Student: What surface of the SUI1 domain-containing protein does this nanobody cover?

Target: MLLRFICLCALIDAFADAKDDSSIGGGKVHVRVQQRNGRKCLTTVQGLADDLDVKRILKAFKKNFSCNGAIVKDDELGEIIQLSGDQRTNIREFLLDQEICMDAQVVLHGF

Starting nanobody: EVQLVESGGGLVQAGGSLRLSCVASGITDDDDYMAWYRQPPGNERDWVATIWDDEPLYADSVKGRFTVSRDNAKNTLYLQMNSLEPEDTATYYCWDLEYDIWGQGTLVTVSS

A model of the two together, with the target as the first chain:
């Protein structure tokens, strides 16, 4: 049930191949890496769906990627996850494997 | 061993100001991401402000009232709190991303 934007294609299967993901799932998930001081990187994730438990997702990221992280909050952008290191590939794979979003929704930025 | 020690908390009237300090010891490399959190009585710990490579970021509830800064020569993170409100009453914690460690906290009580 928490993966509704991935599982909604059953209702419009005959027309789903003519439509893009933006018509069903809404906005994009932006995964951005920025270089910290020295060789360190910070990866941010913004745009996760409002019905997701961001604290649980952060906990899973920290465990699965062996990294540290925090959640910051913005009135317009919502909750933003920040992780130590360049976690772009790990995040993309996690989001797709857990069916949290479609590949077309994930936008990688950085360097 | 890495330690964070907060200080500067106390009792203050609404509209007043306090400056919190967080002294970091045992950190030997670049420490470019630190943050302040607060835990109001009976509630969860909430994010207040972050400083990343001298660039500050603030929770909306404290923008314009709080200023985070850092003195790298003293390995000290500061939180200048102005125009304090009773809702700012909390234990304030310093946090370091690289080591994922917290200080013991310093209590701020804002009376009406």

Tutor: Mostly strands, with basic R36 and K40, hydrophobic L42 and V72, small G69 and A70, and polar Q82 and S84, plus loop residue N68. Numbering is sequential along each chain, not an antibody scheme. Structures and binding outcomes here are all computed, not measured. Each trial edits the incumbent, the best nanobody so far.

Student: What happens with D31Y in CDR1, plus L97I and Y99F in CDR3?

Tutor: Computed binding drops sharply, and no reliable pose emerges. L97 had packed against target N68, G69 and S84, while D31 and Y99 only grazed the target. Isoleucine's branching near the backbone may fit poorly, but no edit is isolated.

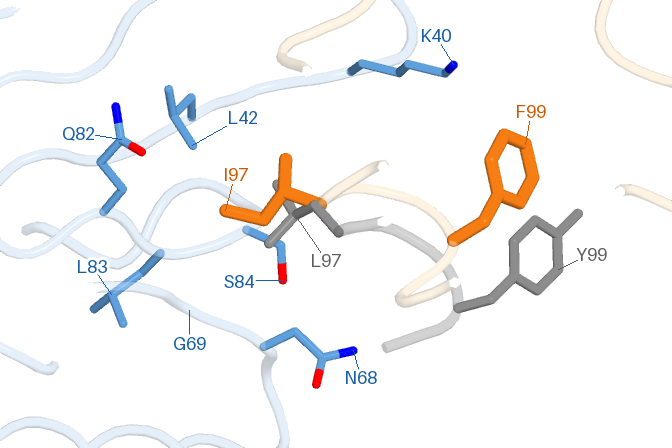
L97I and Y99F near target N68, G69 and S84, with old side chains gray, new ones orange and target residues blue. These views use one predicted model apiece and draw its polar contacts as dashes; a bond that most other predictions lack is treated as absent in the text.

Student: And L97M alone?

Tutor: Computed binding goes up, making this the incumbent. Methionine keeps leucine's packing and backbone hydrogen bond to target N68, and also reaches target L42, plausibly through its longer, flexible chain. Binder Y33 gains packing on target A70, though binder E98 loses its backbone bond to N68.

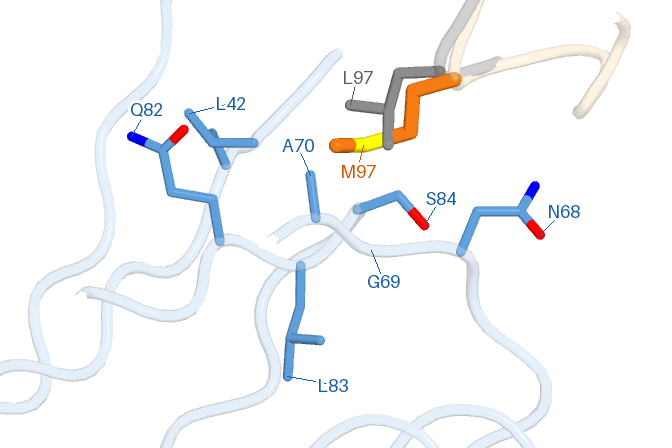
L97M beside target L42, N68, G69 and S84.

Student: What about D54T in CDR2, with M97L and E98D?

Tutor: Computed binding holds level, so the incumbent stays. The pose shifts, and D98 forms salt bridges with target R36 and K40, where glutamate only packed on K40. Leucine gives up target L42, and T54 hardly touches anything. Gains and losses may cancel.

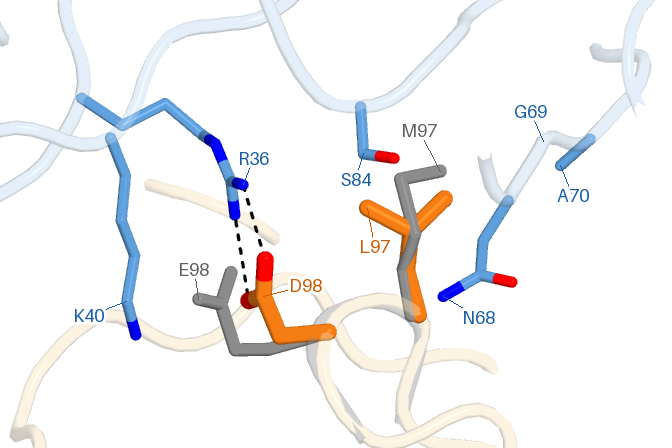
M97L and E98D near target R36, K40 and N68, with the old binder laid onto the new pose.

Student: Suppose M97L comes with E55T and L57Q in CDR2?

Tutor: That is expected to be a much weaker binder. Position 97 loses target L42 and G69, position 57 loses its light touch on target V72, and 55 makes no lasting contact either way. The binder's CDR1 salt bridges to target K40 also go, and new ones to target R36 apparently don't compensate.

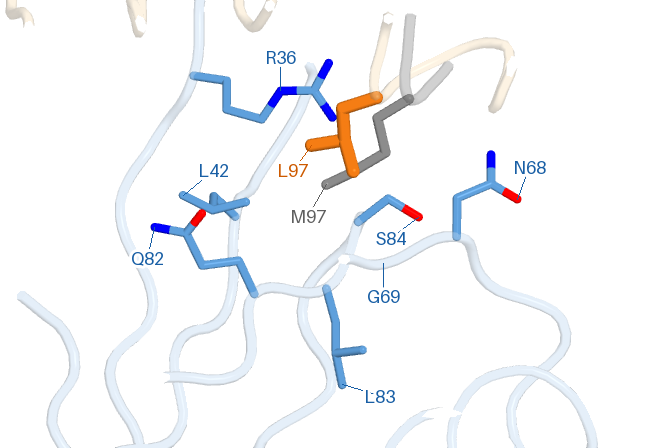
M97L near target L42, N68, G69 and S84.

Student: How do D30W in CDR1 and A59V in CDR2 fare?

Tutor: Computed binding rises, and both edits carry forward. The contacts don't explain it: neither residue at 30 holds the target, V59 merely brushes target K73, and binder D29 loses its salt bridge to target K40.

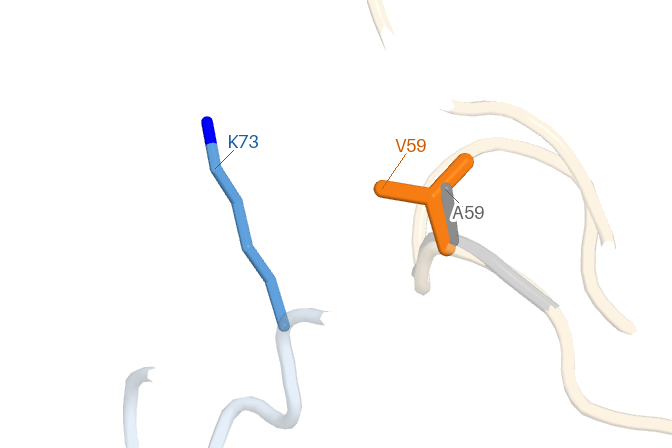
A59V near target K73, with the old binder laid onto the new pose.

Student: What does L57Q do by itself?

Tutor: It gives what is expected to be a weaker binder. Glutamine still grazes target V72, but binder W52 loses packing on target Q34, and binder K63 its salt bridge to target D74. A polar amide probably suits valine's nonpolar surface less than leucine does.

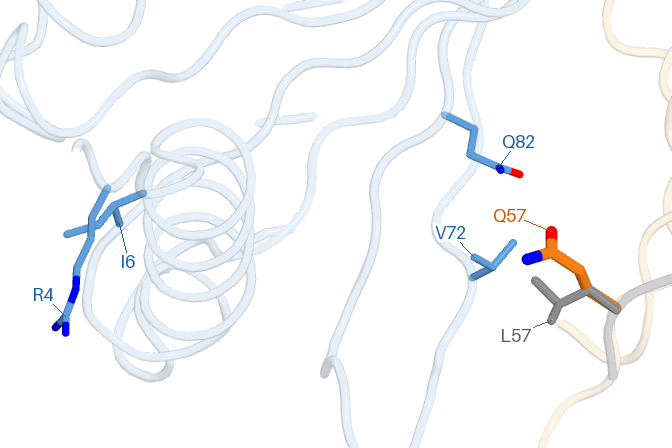
L57Q beside target V72 and Q82.

Student: And E98D by itself?

Tutor: Computed binding is essentially unchanged, and the edit isn't kept. The shorter acid forms a salt bridge with target K40, which glutamate only skimmed. Binder Y33 and M97 lose packing on target A70 and L42 respectively, perhaps offsetting that.

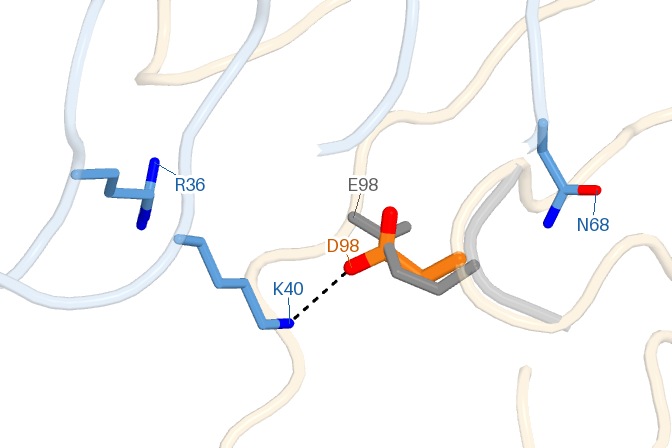
E98D near target R36, K40 and N68.

Student: What if E98D joins D31I and Y33Q in CDR1?

Tutor: Computed binding falls steeply, with no dependable pose. D31 had hydrogen-bonded to target N37, while Y33 packed on target L42, A70 and Q82 and hydrogen-bonded to Q82. Since E98D alone is neutral, suspicion falls on losing the aspartate at 31, the ring at 33, or both.

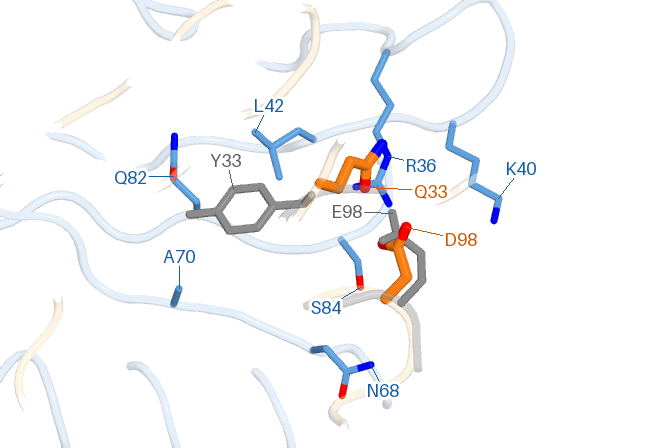
Y33Q and E98D near target K40, L42, A70 and Q82, with the variant laid onto the earlier pose.

Student: Take D31H, E55L and, in CDR3, W95L.

Tutor: A far weaker binder is expected, and its placement is uncertain. W95 had rested on target A70, and leucine may be too small to cover that spot. D31's bond to target N37 is also at stake, whereas E55 had no stable contact.

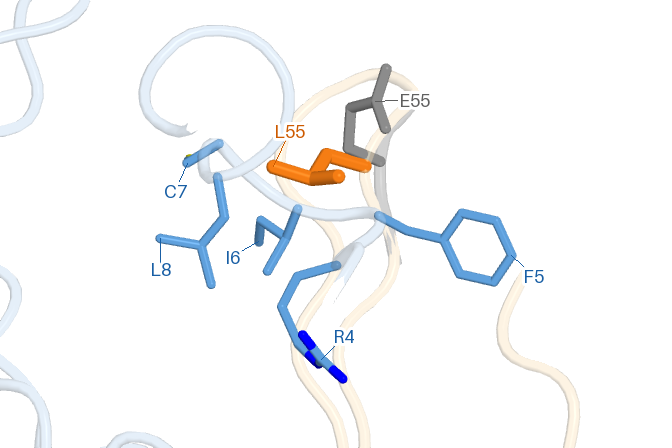
E55L near target R4, F5 and I6, with the variant laid onto the earlier pose.

Student: What about M97L with nothing else?

Tutor: Computed binding goes down, so methionine stays. Leucine keeps target N68, G69 and S84 but misses L42, and binder Y33 loses target A70. Binder E98 regains its backbone bond to N68. This mirrors L97M, suggesting the extra packing is worth more here than that bond.

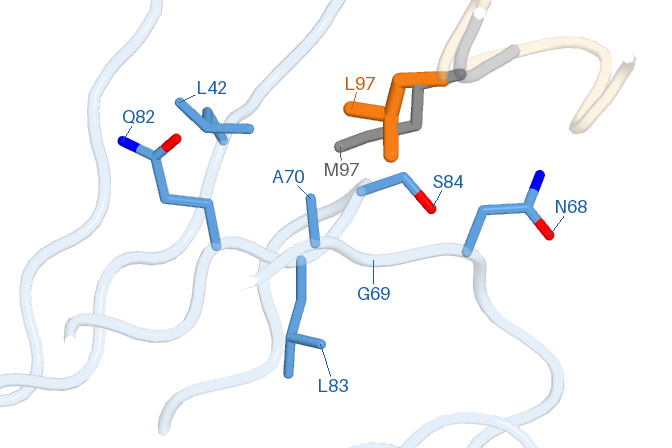
M97L beside target L42, N68, A70 and S84.

Student: How about D29E and Y33F in CDR1, with L57N?

Tutor: Computed binding plunges, leaving no trustworthy pose. Phenylalanine keeps the ring but lacks the hydroxyl that can bond to target Q82, and asparagine replaces the leucine near target V72 with a polar group. Either could matter. D29 had no persistent contact in this incumbent.

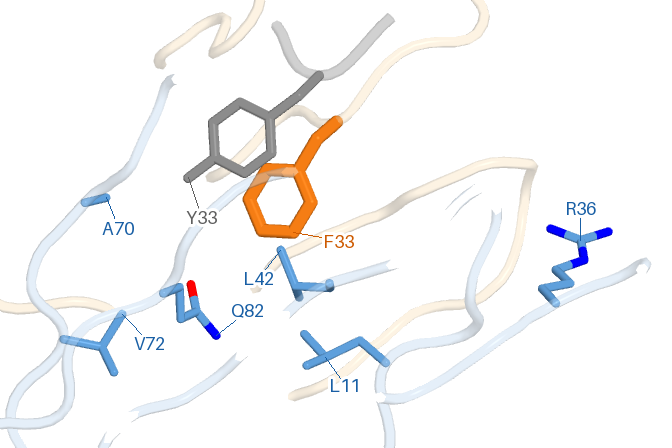
Y33F among target L42, A70 and Q82.

Student: And Y33S with D53T in CDR2?

Tutor: This is expected to be a much weaker binder, without a settled pose. Serine has a hydroxyl, but neither tyrosine's reach toward target Q82 nor its ring to cover target L42 and A70. D53 had no firm contact, making Y33S the likelier cause.

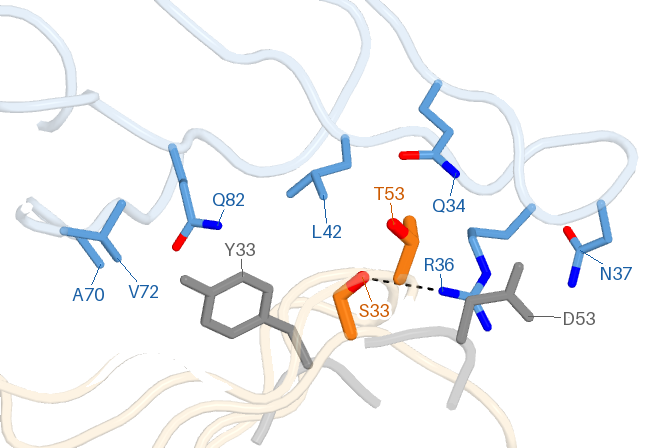
Y33S and D53T near target R36, L42 and Q82, with A70 also drawn.

Student: What comes of T50D and W52I, both in CDR2?

Tutor: Computed binding goes far down, and the pose is unresolved. W52 had spread across target Q34, R36 and L42, a span isoleucine probably can't match. T50D also puts a charge where threonine brushed nonpolar target V72, so the blame can't be separated.

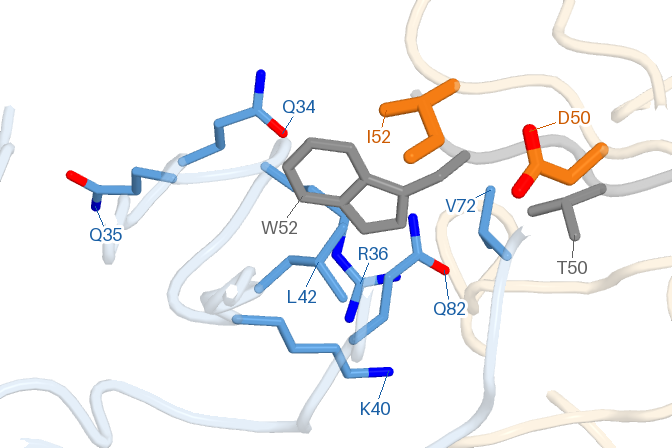
W52I and T50D near target Q34, R36, L42 and V72.

Student: What do D54T, M97L and E98D do now that W30 and V59 are present?

Tutor: Computed binding goes up, and all three enter the incumbent. D98, replacing a glutamate with only glancing contacts, forms salt bridges with target R36 and K40 and a backbone bond to target N68. Binder D32 also pairs with R36. L97 gives up target L42, and T54 makes no regular contact. The charge network may explain the gain, but E98D alone is neutral and this trio was neutral earlier, so context seems to matter.

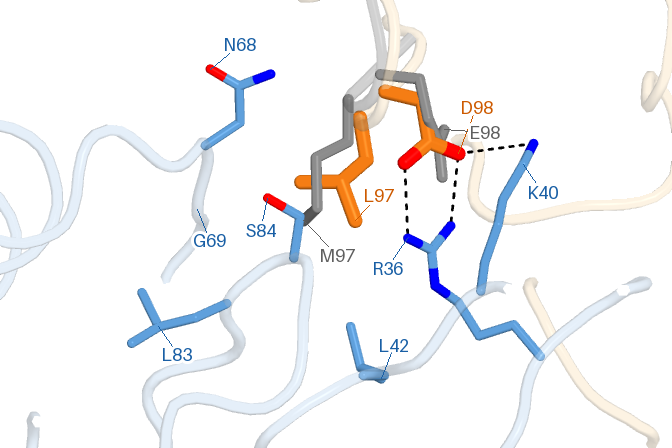
M97L and E98D near target R36, K40, L42 and N68.

Student: What about D31K, Y33E and L97Y?

Tutor: Expect a far weaker binder, with no credible pose. D31K brings positive charge near the target's basic patch, Y33E swaps the ring on target L42 for an acid, and tyrosine may crowd leucine's place against target N68, G69 and S84. Any could contribute.

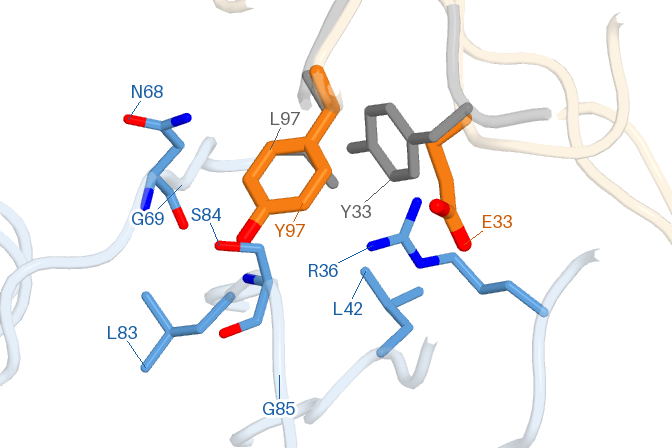
L97Y and Y33E near target L42, N68 and S84, with the variant laid onto the earlier pose.

Student: And D29Y with L97Q and D100N in CDR3?

Tutor: Computed binding declines severely, and the complex has no clear arrangement. D29 had a salt bridge to target K40, which tyrosine cannot make. L97 and D100 both packed on target N68, and one turns polar while the other loses its charge. Their separate effects are unknown.

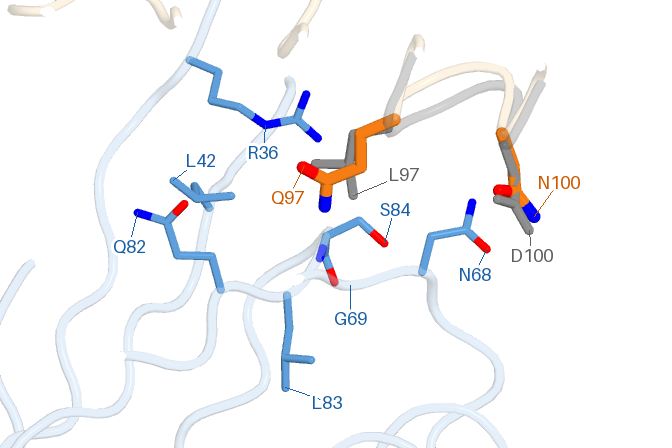
L97Q and D100N near target N68, G69 and S84, with the variant laid onto the earlier pose.

Student: How about T28D and W30D in CDR1?

Tutor: Computed binding stays about the same, so neither is adopted. D30 adds a backbone bond to target N37, while position 28 stays out of steady contact. Tryptophan at 30 therefore seems dispensable, at least alongside D28.

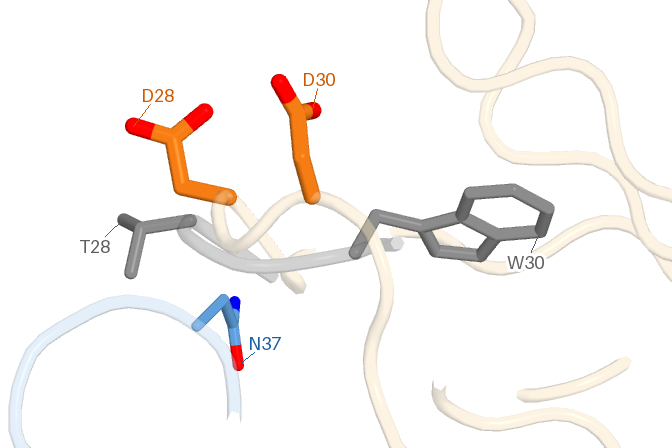
W30D and T28D near target N37.

Student: What happens with T50N and D98E?

Tutor: Computed binding drops heavily, and no pose is convincing. A longer acid might misalign D98's bridges to target R36 and K40, but earlier incumbents tolerate glutamate. Asparagine at 50, where threonine grazed target V72 and Q82, could equally be responsible.

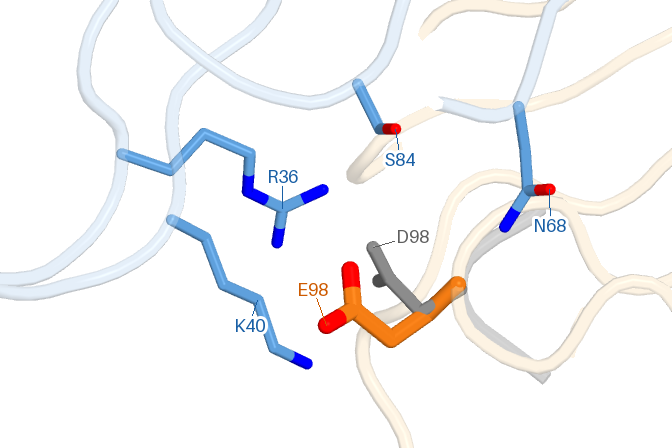
D98E near target R36, K40 and N68.

Student: And T28D with L57Q?

Tutor: It is expected to be a much weaker binder, with no assured pose. L57 packs on target V72 in this incumbent, while T28 has no lasting contact. L57Q already lowers computed binding alone, so it is the stronger suspect.

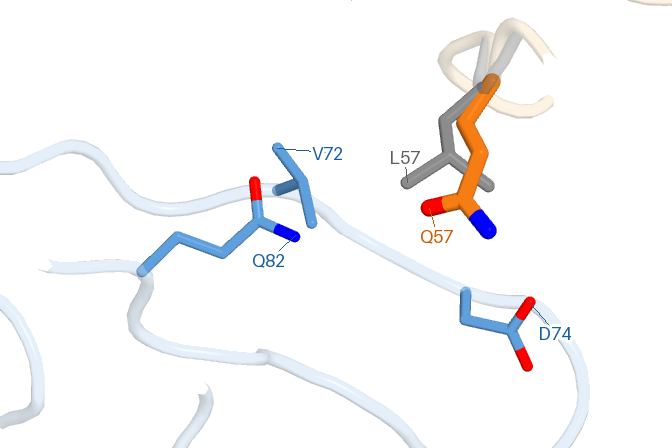
L57Q near target V72 and Q82, with the variant laid onto the earlier pose.

Student: Which design comes out best overall?

Tutor: The one carrying D30W, D54T, A59V and E98D, with leucine back at 97. It is expected to be a much stronger binder than the start, and its predicted interface is confident.

Final nanobody: EVQLVESGGGLVQAGGSLRLSCVASGITDWDDYMAWYRQPPGNERDWVATIWDTEPLYVDSVKGRFTVSRDNAKNTLYLQMNSLEPEDTATYYCWDLDYDIWGQGTLVTVSS

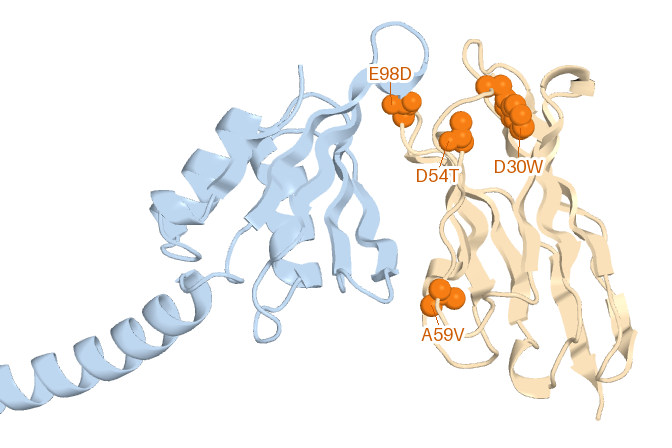
The whole final complex, with the target pale blue, the binder pale orange and side chains that differ from the start as orange spheres.

Student: So what does this target want from a binder?

Tutor: The predictions favor acids facing its basic patch, with aromatic and aliphatic side chains over the neighboring strands. Binder D29 pairs with target K40, and binder D32 and D98 with both R36 and K40. Binder Y33 covers target L42 and bonds to Q82, W52 spans target Q34, R36 and L42, and W95 rests on target A70. Binder L57 and framework W47 cover target V72. Position 97 suits leucine or methionine, depending on its partners, packing on target G69 and S84 with a backbone bond to N68.

They disfavor a polar residue at binder position 57. More tentatively, since those edits always come in groups, they argue against replacing binder Y33, W52, W95, D31 or T50, or putting isoleucine, tyrosine or glutamine at 97.